Substitutions in a minibinder against a bacterial deaminase

The target is diaminohydroxyphosphoribosylaminopyrimidine deaminase from Lactobacillaceae, possibly a single domain of it: MDDLTMMQVAVAAAEKAAPKENWTNPRVGAVIVKNGAVLATGYHHQFGQAHAEVDAMQQVDNPADLNNATMYVTLEPCAHVGKVGACADAIVAAGISRVVVGQGDPNPLVHGQGIRKLRAAGIIVDVLNQPVSEKLNPGFHHFFETGQPYVMLKVAQSADGFITKAVGLCYGRS

The starting minibinder has 67 residues: QEYWDFVGKLEREEGDIDRYYYLYRRGNEYAIQLVIEDYAEETEEQRIIPVNVLPGMTIEQTVRQVQ

Predicted complex (target, then binder):
């Protein structure tokens, strides 16, 4: 399997989610491959639902097939975030042996945490450093790279002539 | 590049709002990643909040700085 080609499949999975106008809900896609075949794809569907990594793992009928599989993911798996546990912990528990990360997390506090956790568990982690998550999530990356909200002006005009600024942005507090 | 080290977390649930406080350290610097999930509005936001941590402070004492 060519890693760049499989990463593009993960990007396509992520694109099934609507583009986010806020800075905190990135679109993420994941692909699981084993023995030259795609076992599953996943993406983060909406608030409160599984992350892409877990969504993809849940699509595999027999969990034993995850053992020694490779996962491609557009954005670095989280190490410590989540009410039910981090995606990095779920990847380790599944027996996945290799993870290919499209792009590291832009949040400076968490950058590298997922990759380090996976490697500490003996998982091979390759980071492609492609701007795949940045292209999927420009507001998310812009916020953490600059400390500023990603501002996207939209003008919507209703049938009664009012101009409405559609604001899907969460401004940071400071 | 020097990575931040995860120190600990605190979670609070109040009605439809969940707050997750993740404490990180880099050298003598400390910061909280605050994640706020609003289940009524179906939104999530994050904040990065520098904090001062003195020897012997608990994570609960530290989180009080950002409330």
């Amino acid at each position: 399997m060519d890693d760049l080609t499989m990463m593009q499949v993960a990007v396509a999975a992520a694109e099934k989610a609507a583009p986010k106008e806020n800075w905190t809900n990135p679109r993420v896609g994941a692909v699981i491959v084993k023995n030259g075949a795609v076992l599953a794809t996943g993406y983060h569907h909406q608030f409160g639902q599984a992350h892409a990594e877990v969504d993809a793992m849940q699509q595999v009928d027999n969990p034993a097939d995850l053992n020694n599989a490779t996962m491609y993911v557009t954005l670095e798996p989280c190490a410590h975030v989540g009410k039910v546990g981090a995606c990095a912990d779920a990847i380790v528990a599944a027996g996945i042996s290799r993870v290919v990360v499209g792009q590291g997390d832009p949040n400076p506090l968490v950058h590298g945490q997922g990759i380090r956790k996976l490697r500490a568990a003996g998982i091979i982690v390759d980071v492609l450093n492609q701007p795949v998550s940045e292209k999927l999530n420009p507001g998310f990356h812009h916020f953490f790279e600059t400390g500023q909200p990603y501002v996207m002006l939209k003008v919507a005009q209703s049938a009664d002539g009012f101009i409405t600024k559609a604001v899907g942005l969460c401004y940071g507090r400071s | 590049q020097e990575y931040w080290d995860f120190v600990g977390k605190l979670e609070r649930e109040e009605g439809d709002i969940d707050r997750y406080y993740y404490l990180y350290r880099r050298g003598n610097e400390y910061a909280i990643q605050l994640v706020i999930e609003d289940y009524a509005e179906e939104t999530e936001e994050q904040r990065i909040i520098p904090v001062n941590v003195l020897p012997g402070m608990t994570i609960e004492q530290t989180v009080r700085q950002v409330q």

The site consists mostly of target loops. The binder's opening loop lies against target Leu109, His111, Gly112 and the adjoining helix, which carries Gln113 and Arg116. Its first two strands meet the target loop from His80 to Lys83, while its third and fourth reach target Trp23, Thr24, Phe47, Asn107 to Leu109, and Phe144.

Every structure and outcome here comes from a computed prediction of the interface, not from measurement. Each candidate is made from the template, meaning the best design so far.

1. With W4Y, would the binder hold the target more firmly? Result: No, the predicted hold is about the same. In the opening loop, tyrosine keeps the packing against target Leu109 and adds Pro108 and a backbone hydrogen bond to Arg116. Binder Asp5, however, loses its salt bridge to that arginine, which may cancel the gain. The template is unchanged.

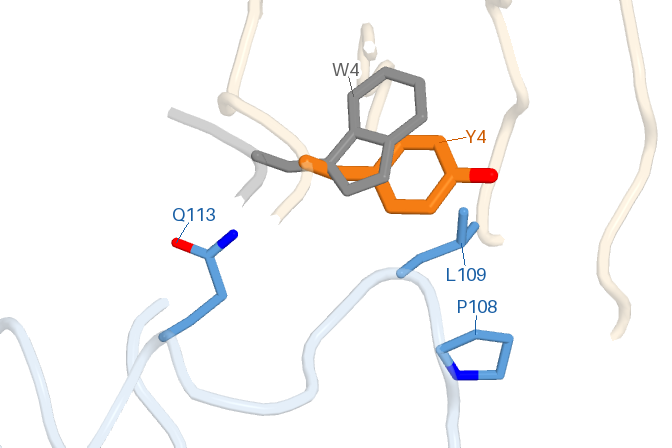
W4Y beside target Pro108, Leu109 and Gln113, with the old side chain gray, the new one orange and target residues blue. These views use one predicted model apiece and draw its polar contacts as dashes; the text follows the consensus of the predictions, so the two can differ.

2. After Q33N, does binding go down? Result: No, it is predicted to go up. On strand 3, glutamine only grazes target Val81, Asn107, Leu109 and Val110. Asparagine, one carbon shorter, forms a hydrogen bond to Asn107, so its amide seems better placed. The binder's strand 4 backbone also gains hydrogen bonds to target Asn25, though some other contacts lapse. This becomes the template.

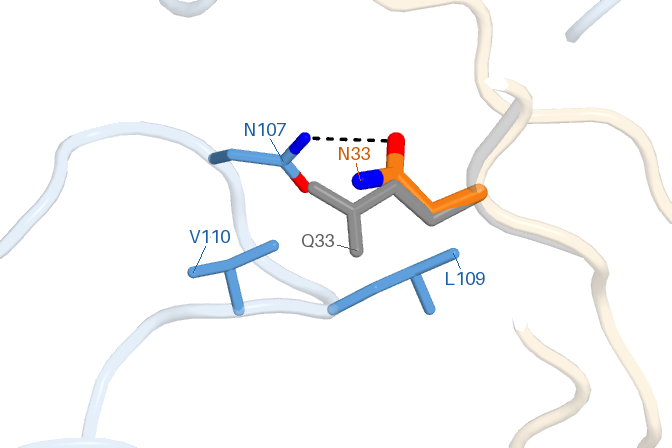
Q33N with target Asn107, Leu109 and Val110, the old binder laid onto the new pose.

3. True or false: E29R, N33W and T43S together strengthen binding? Result: False; predicted binding weakens. Binder Trp33 rests against target Val110 but gives up the bond to Asn107, and the pose shifts. On strand 4, Ser43 lacks the threonine's packing with target Thr24, while binder position 29 has no lasting contact either way. Bulk at 33 is a plausible cause, but is not isolated.

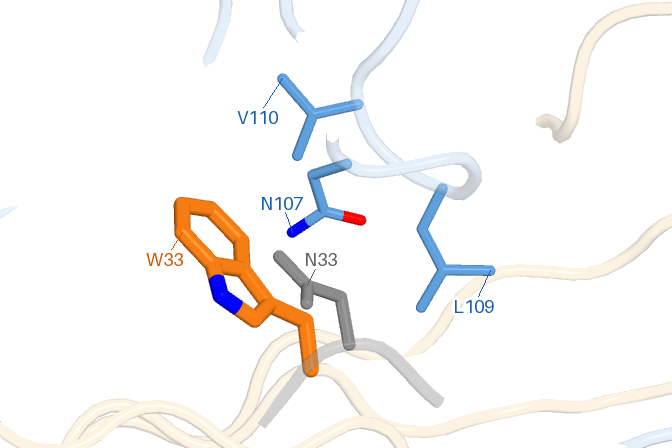
N33W beside target Asn107, Leu109 and Val110.

4. Do Y3W, W4Y and N28D make a better or a worse binder? Result: A better one, by prediction. Binder Trp3 keeps the contacts with target His111, Gly112 and Arg116 and also reaches Ile115, while binder Tyr4 adds target Pro108. Binder loop position 28 makes no steady contact. The larger ring at 3 may bury more nonpolar surface, though the credit belongs to the set. All three enter the template.

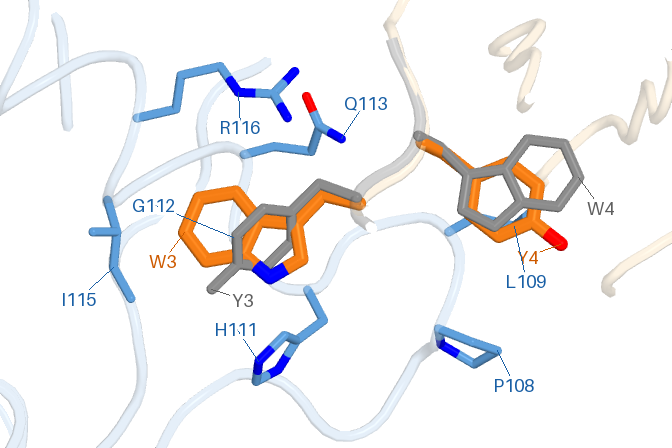
Y3W and W4Y with target Pro108, Leu109, His111, Ile115 and Arg116.

5. Would W3Y with Q46E give a firmer grip? Result: No, the modelled grip is looser. Binder Tyr3 falls short of target Ile115. On strand 4, Glu46 still touches target Phe144, but loses the glutamine's hydrogen bond to Asn107 and brings a negative charge near target Asp105. Either reduced packing or repulsion could account for the decline.

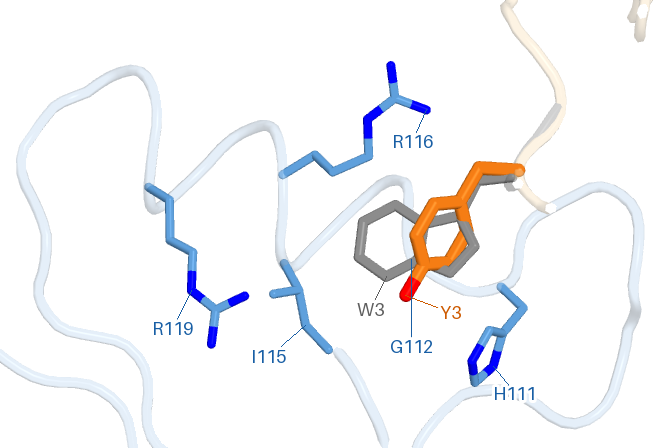
W3Y among target His111, Gly112, Ile115, Arg116 and Arg119.

6. Does binding fall after D18I, R25Q and T43S? Result: Yes, it is predicted to fall steeply. In the template, Asp18 on strand 2 forms a salt bridge with target Lys83, Arg25 has no regular partner, and Thr43 merely brushes target Phe47. The candidate cannot be placed reliably on the target, so there are no new contacts to explain the loss.

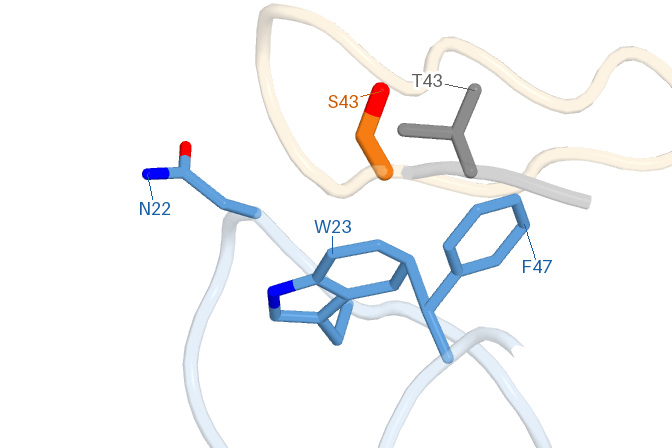
T43S near target Asn22, Trp23 and Phe47.

7. True or false: D18I alone strengthens binding? Result: False; computed binding is essentially unchanged. Isoleucine trades the salt bridge for packing against target Lys83, and binder Lys9 loses its hydrogen bond to the backbone of target Val81. The charge pair thus looks dispensable, which points to R25Q, T43S or the combination in the previous candidate. The template keeps Asp18.

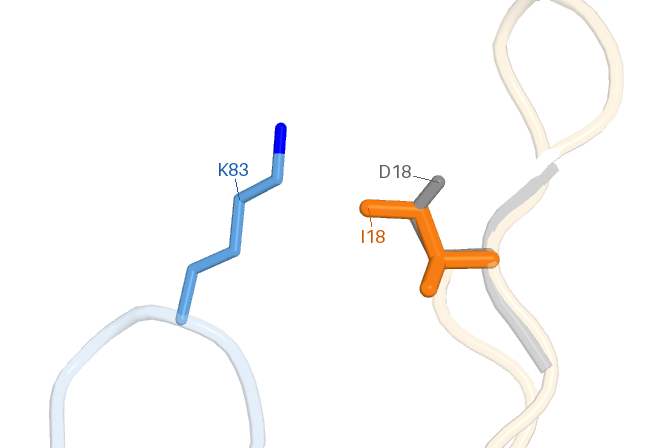
D18I beside target Lys83, the old binder laid onto the new pose.

8. Is the binder better or worse with E42L and E44D? Result: Far worse, according to the prediction. On the template's strand 4, Glu42 lies against target Phe47 and the Glu44 backbone bonds to target Thr24. No dependable pose emerges for the candidate. Aspartate generally suits strands less well than glutamate, so it may disturb that backbone contact, but leucine could contribute too.

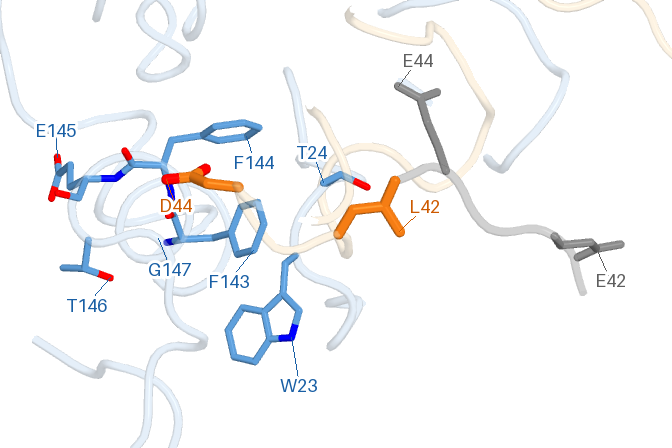
E42L and E44D with target Trp23, Thr24, Phe143 and Phe144, the candidate laid onto the template's pose.

9. Would the binder hold on more tightly with W3Y, Y4W and N33Q? Result: No, it is expected to hold far less tightly. Restoring these starting residues removes the contact of position 3 with target Ile115, that of position 4 with Pro108, and the hydrogen bond from 33 to Asn107. New packing by binder Tyr20 and Tyr24 apparently cannot compensate.

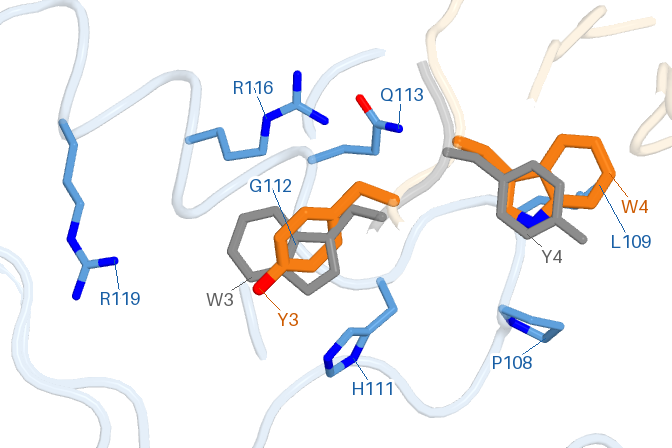
W3Y and Y4W with target Pro108, Leu109, His111, Gln113 and Arg116.

10. Do D18I, E42W and E45H lower binding? Result: No, predicted binding stays level. Binder Ile18 again leans on target Lys83, Trp42 keeps the contact with target Phe47, and His45 sits more fully against target Thr24. Binder Lys9 and Tyr24 lose hydrogen bonds, perhaps offsetting any gain. Position 42 appears not to require glutamate, but none of these substitutions is carried forward.

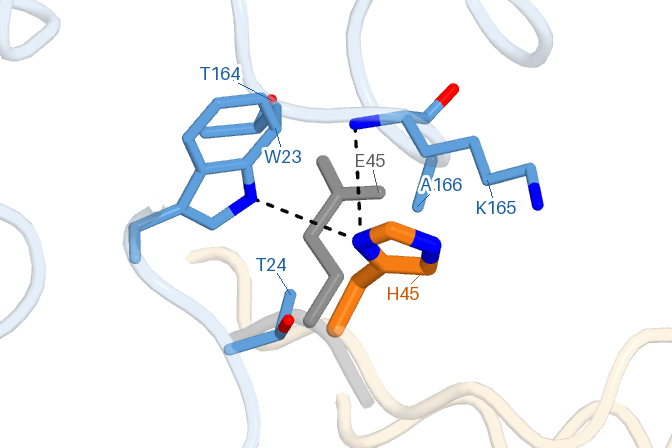
E45H near target Trp23, Thr24 and Thr164 to Ala166.

11. True or false: K9A, Y22L and I32M improve binding? Result: False; modelled binding becomes much weaker. In the template, Lys9 and Tyr22 both form hydrogen bonds to the backbone of target Val81, Tyr22 also lies against target His80, and Ile32 scarcely meets target Leu109. Alanine and leucine side chains cannot make those bonds, a possible explanation that stays unconfirmed because the candidate's placement is uncertain.

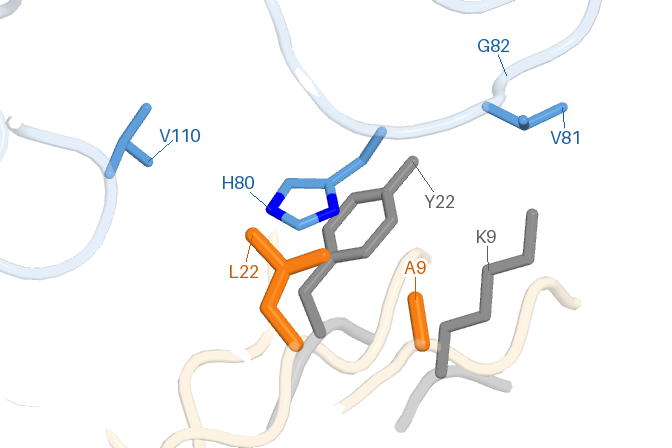
Y22L and K9A with target His80, Val81, Gly82 and Val110, the candidate laid onto the template's pose.

12. What do E2D and T62V produce, a better binder or a worse one? Result: A better binder, as computed. Neither position 2 in the opening loop nor 62 in the binder's helix touches the target steadily, before or after, and binder Lys9 and Tyr24 actually lose hydrogen bonds. The contacts do not explain this gain. Both substitutions join the template.

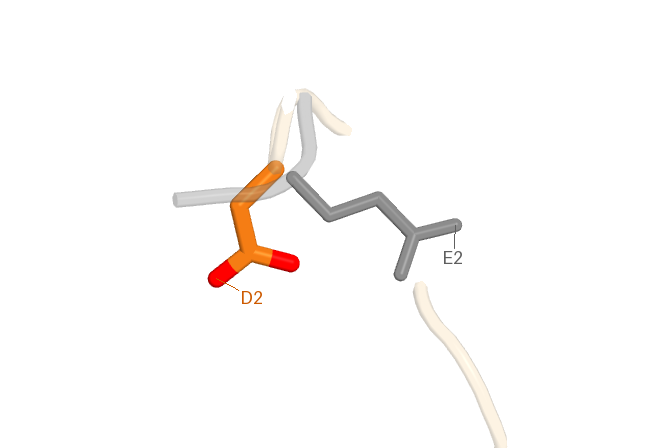
E2D, with no target residue close enough to be drawn.

13. Would W3Y, Y4W and Q61E tighten the hold on the target? Result: No, they are predicted to loosen it. The binder's opening loop keeps its backbone hydrogen bonds but loses its packing with target Ile115 and Pro108. Binder helix position 61 has no stable contact in either form. Ring placement at 3 and 4 again seems to matter, although an effect of the added charge cannot be excluded.

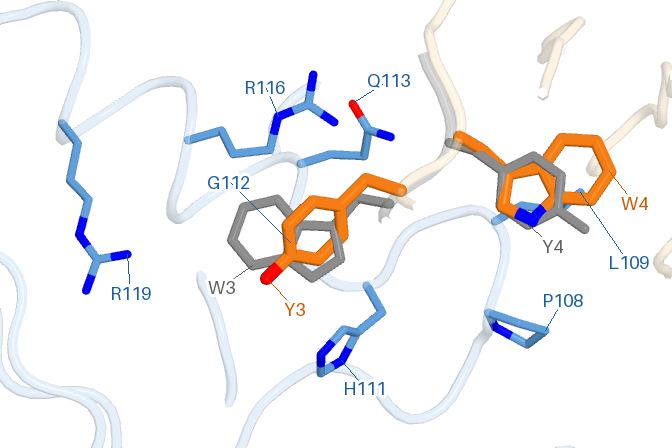
W3Y and Y4W beside target Pro108, Leu109, His111, Gly112 and Arg116.

14. After D5H, I32M and R47E, does binding drop? Result: Yes, sharply in the prediction. On strand 1, His5 forfeits the salt bridge to target Arg116, and nearby binder Trp3 loses target Ile115. Binder position 32 still only skims target Leu109, and 47 loses a faint touch on target Val167. The broken charge pair is the most visible suspect, but is not tested alone.

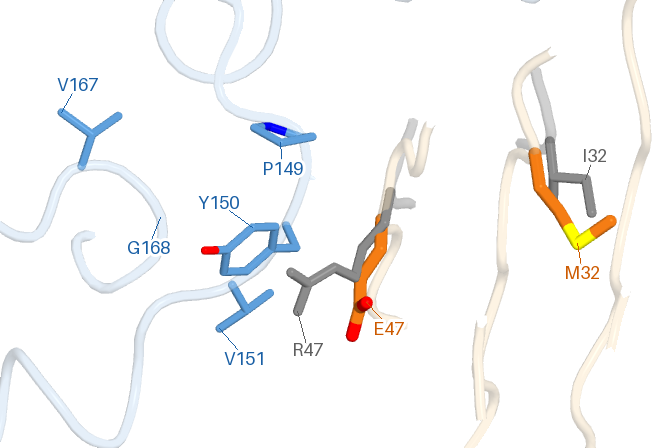
R47E and I32M with target Pro149, Tyr150, Val151, Val167 and Gly168.

15. True or false: F6E, E13R and Y22L make binding stronger? Result: False; it is computed to be far weaker. Binder Glu6 retains little of the phenylalanine's packing against target His80. Binder Leu22 still reaches that histidine but cannot bond to the backbone of target Val81, and Arg13 on strand 1 puts a positive charge near target Lys83. The pose shifts, and any of the three could be responsible.

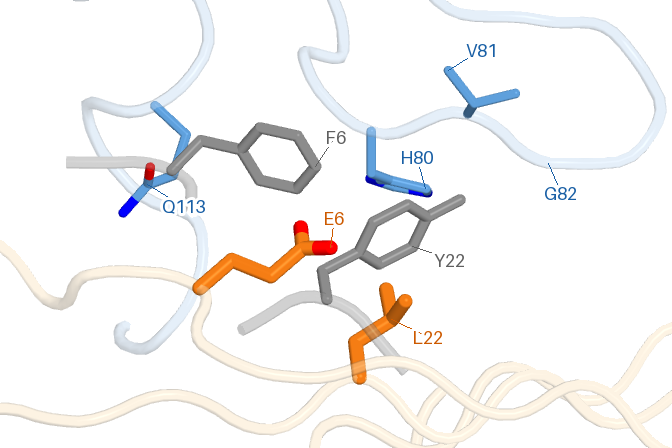
Y22L and F6E near target His80, Val81, Gly82 and Gln113.

16. Do A31F, Y39W and I48H leave the binder better or worse? Result: Much worse, as modelled. Binder Phe31 still meets target Leu109, and loop residue Trp39 covers target Phe47 and now Gly48. Binder His48 bonds to target Asn107 but sets a polar ring against nonpolar Pro108, Leu109 and Phe144. The pose moves and binder Asn33 loses its own bond to Asn107, suggesting that the bulkier residues crowd this patch.

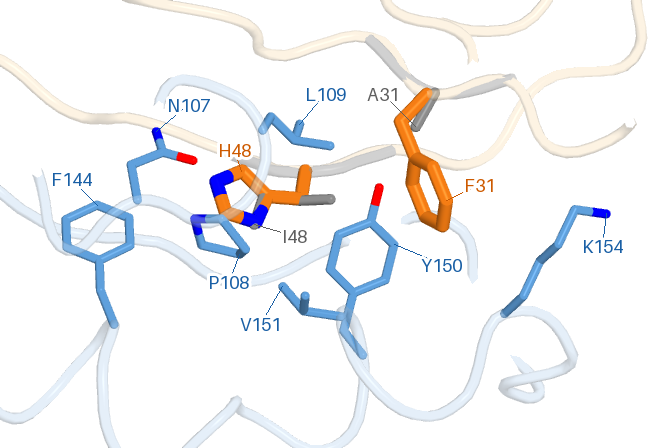
I48H and A31F with target Asn107, Pro108, Leu109 and Phe144, the old binder laid onto the new pose.

17. Would Y24H and A31D secure the target more firmly? Result: No, far less firmly, the prediction says. The template's Tyr24 and Ala31 both lie against target Leu109, with the tyrosine also reaching Gln113. The candidate has no trustworthy pose, so we can only infer that a smaller polar ring and a charge make poor partners for that leucine.

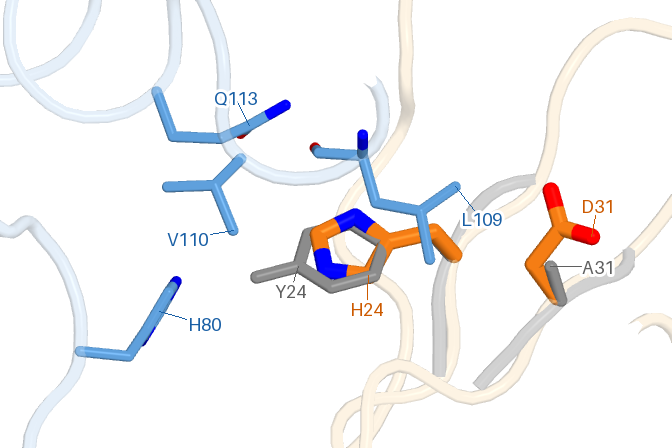
Y24H and A31D with target His80, Leu109, Val110 and Gln113, the candidate laid onto the template's pose.

The best design is candidate 12, which carries E2D, Y3W, W4Y, N28D, Q33N and T62V. Its interface is modelled with confidence, and it is predicted to bind far better than the starting design.

Its sequence is: QDWYDFVGKLEREEGDIDRYYYLYRRGDEYAINLVIEDYAEETEEQRIIPVNVLPGMTIEQVVRQVQ

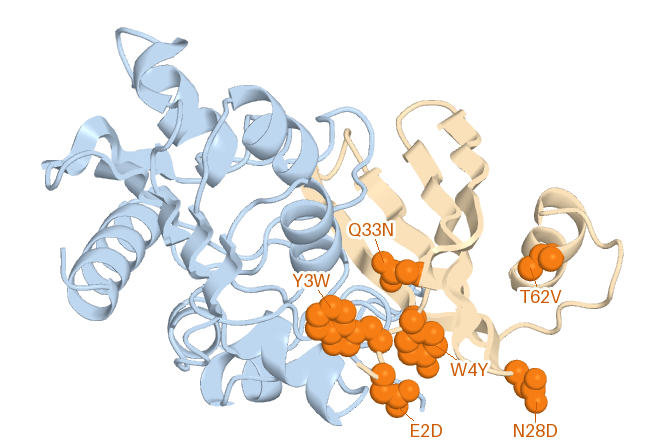
The whole final complex, with the target pale blue, the binder pale orange and the side chains that differ from the start as orange spheres.

What, then, does this target want? The predictions favor nonpolar cover for target Pro108, Leu109 and Phe144, supplied by binder Tyr4, Tyr24, a small Ala31 and an aliphatic Ile48. They favor neutral amides, binder Asn33 and Gln46, facing target Asn107. Along the target helix, they favor a tryptophan at binder position 3 that reaches Ile115, and an aspartate at 5 paired with Arg116. Aromatic binder residues Phe6 and Tyr22 cover target His80, while the strand 4 backbone bonds to target Thr24 and Asn25. Binder positions 18, 42 and 45 tolerate at least some change.

The predictions disfavor designs with extra bulk at binder position 31 or 33, polar replacements against target Leu109, or like charges near target Asp105 and Lys83. Most of these warnings come from substitutions made in groups, so they are firmer for the combinations than for any single residue.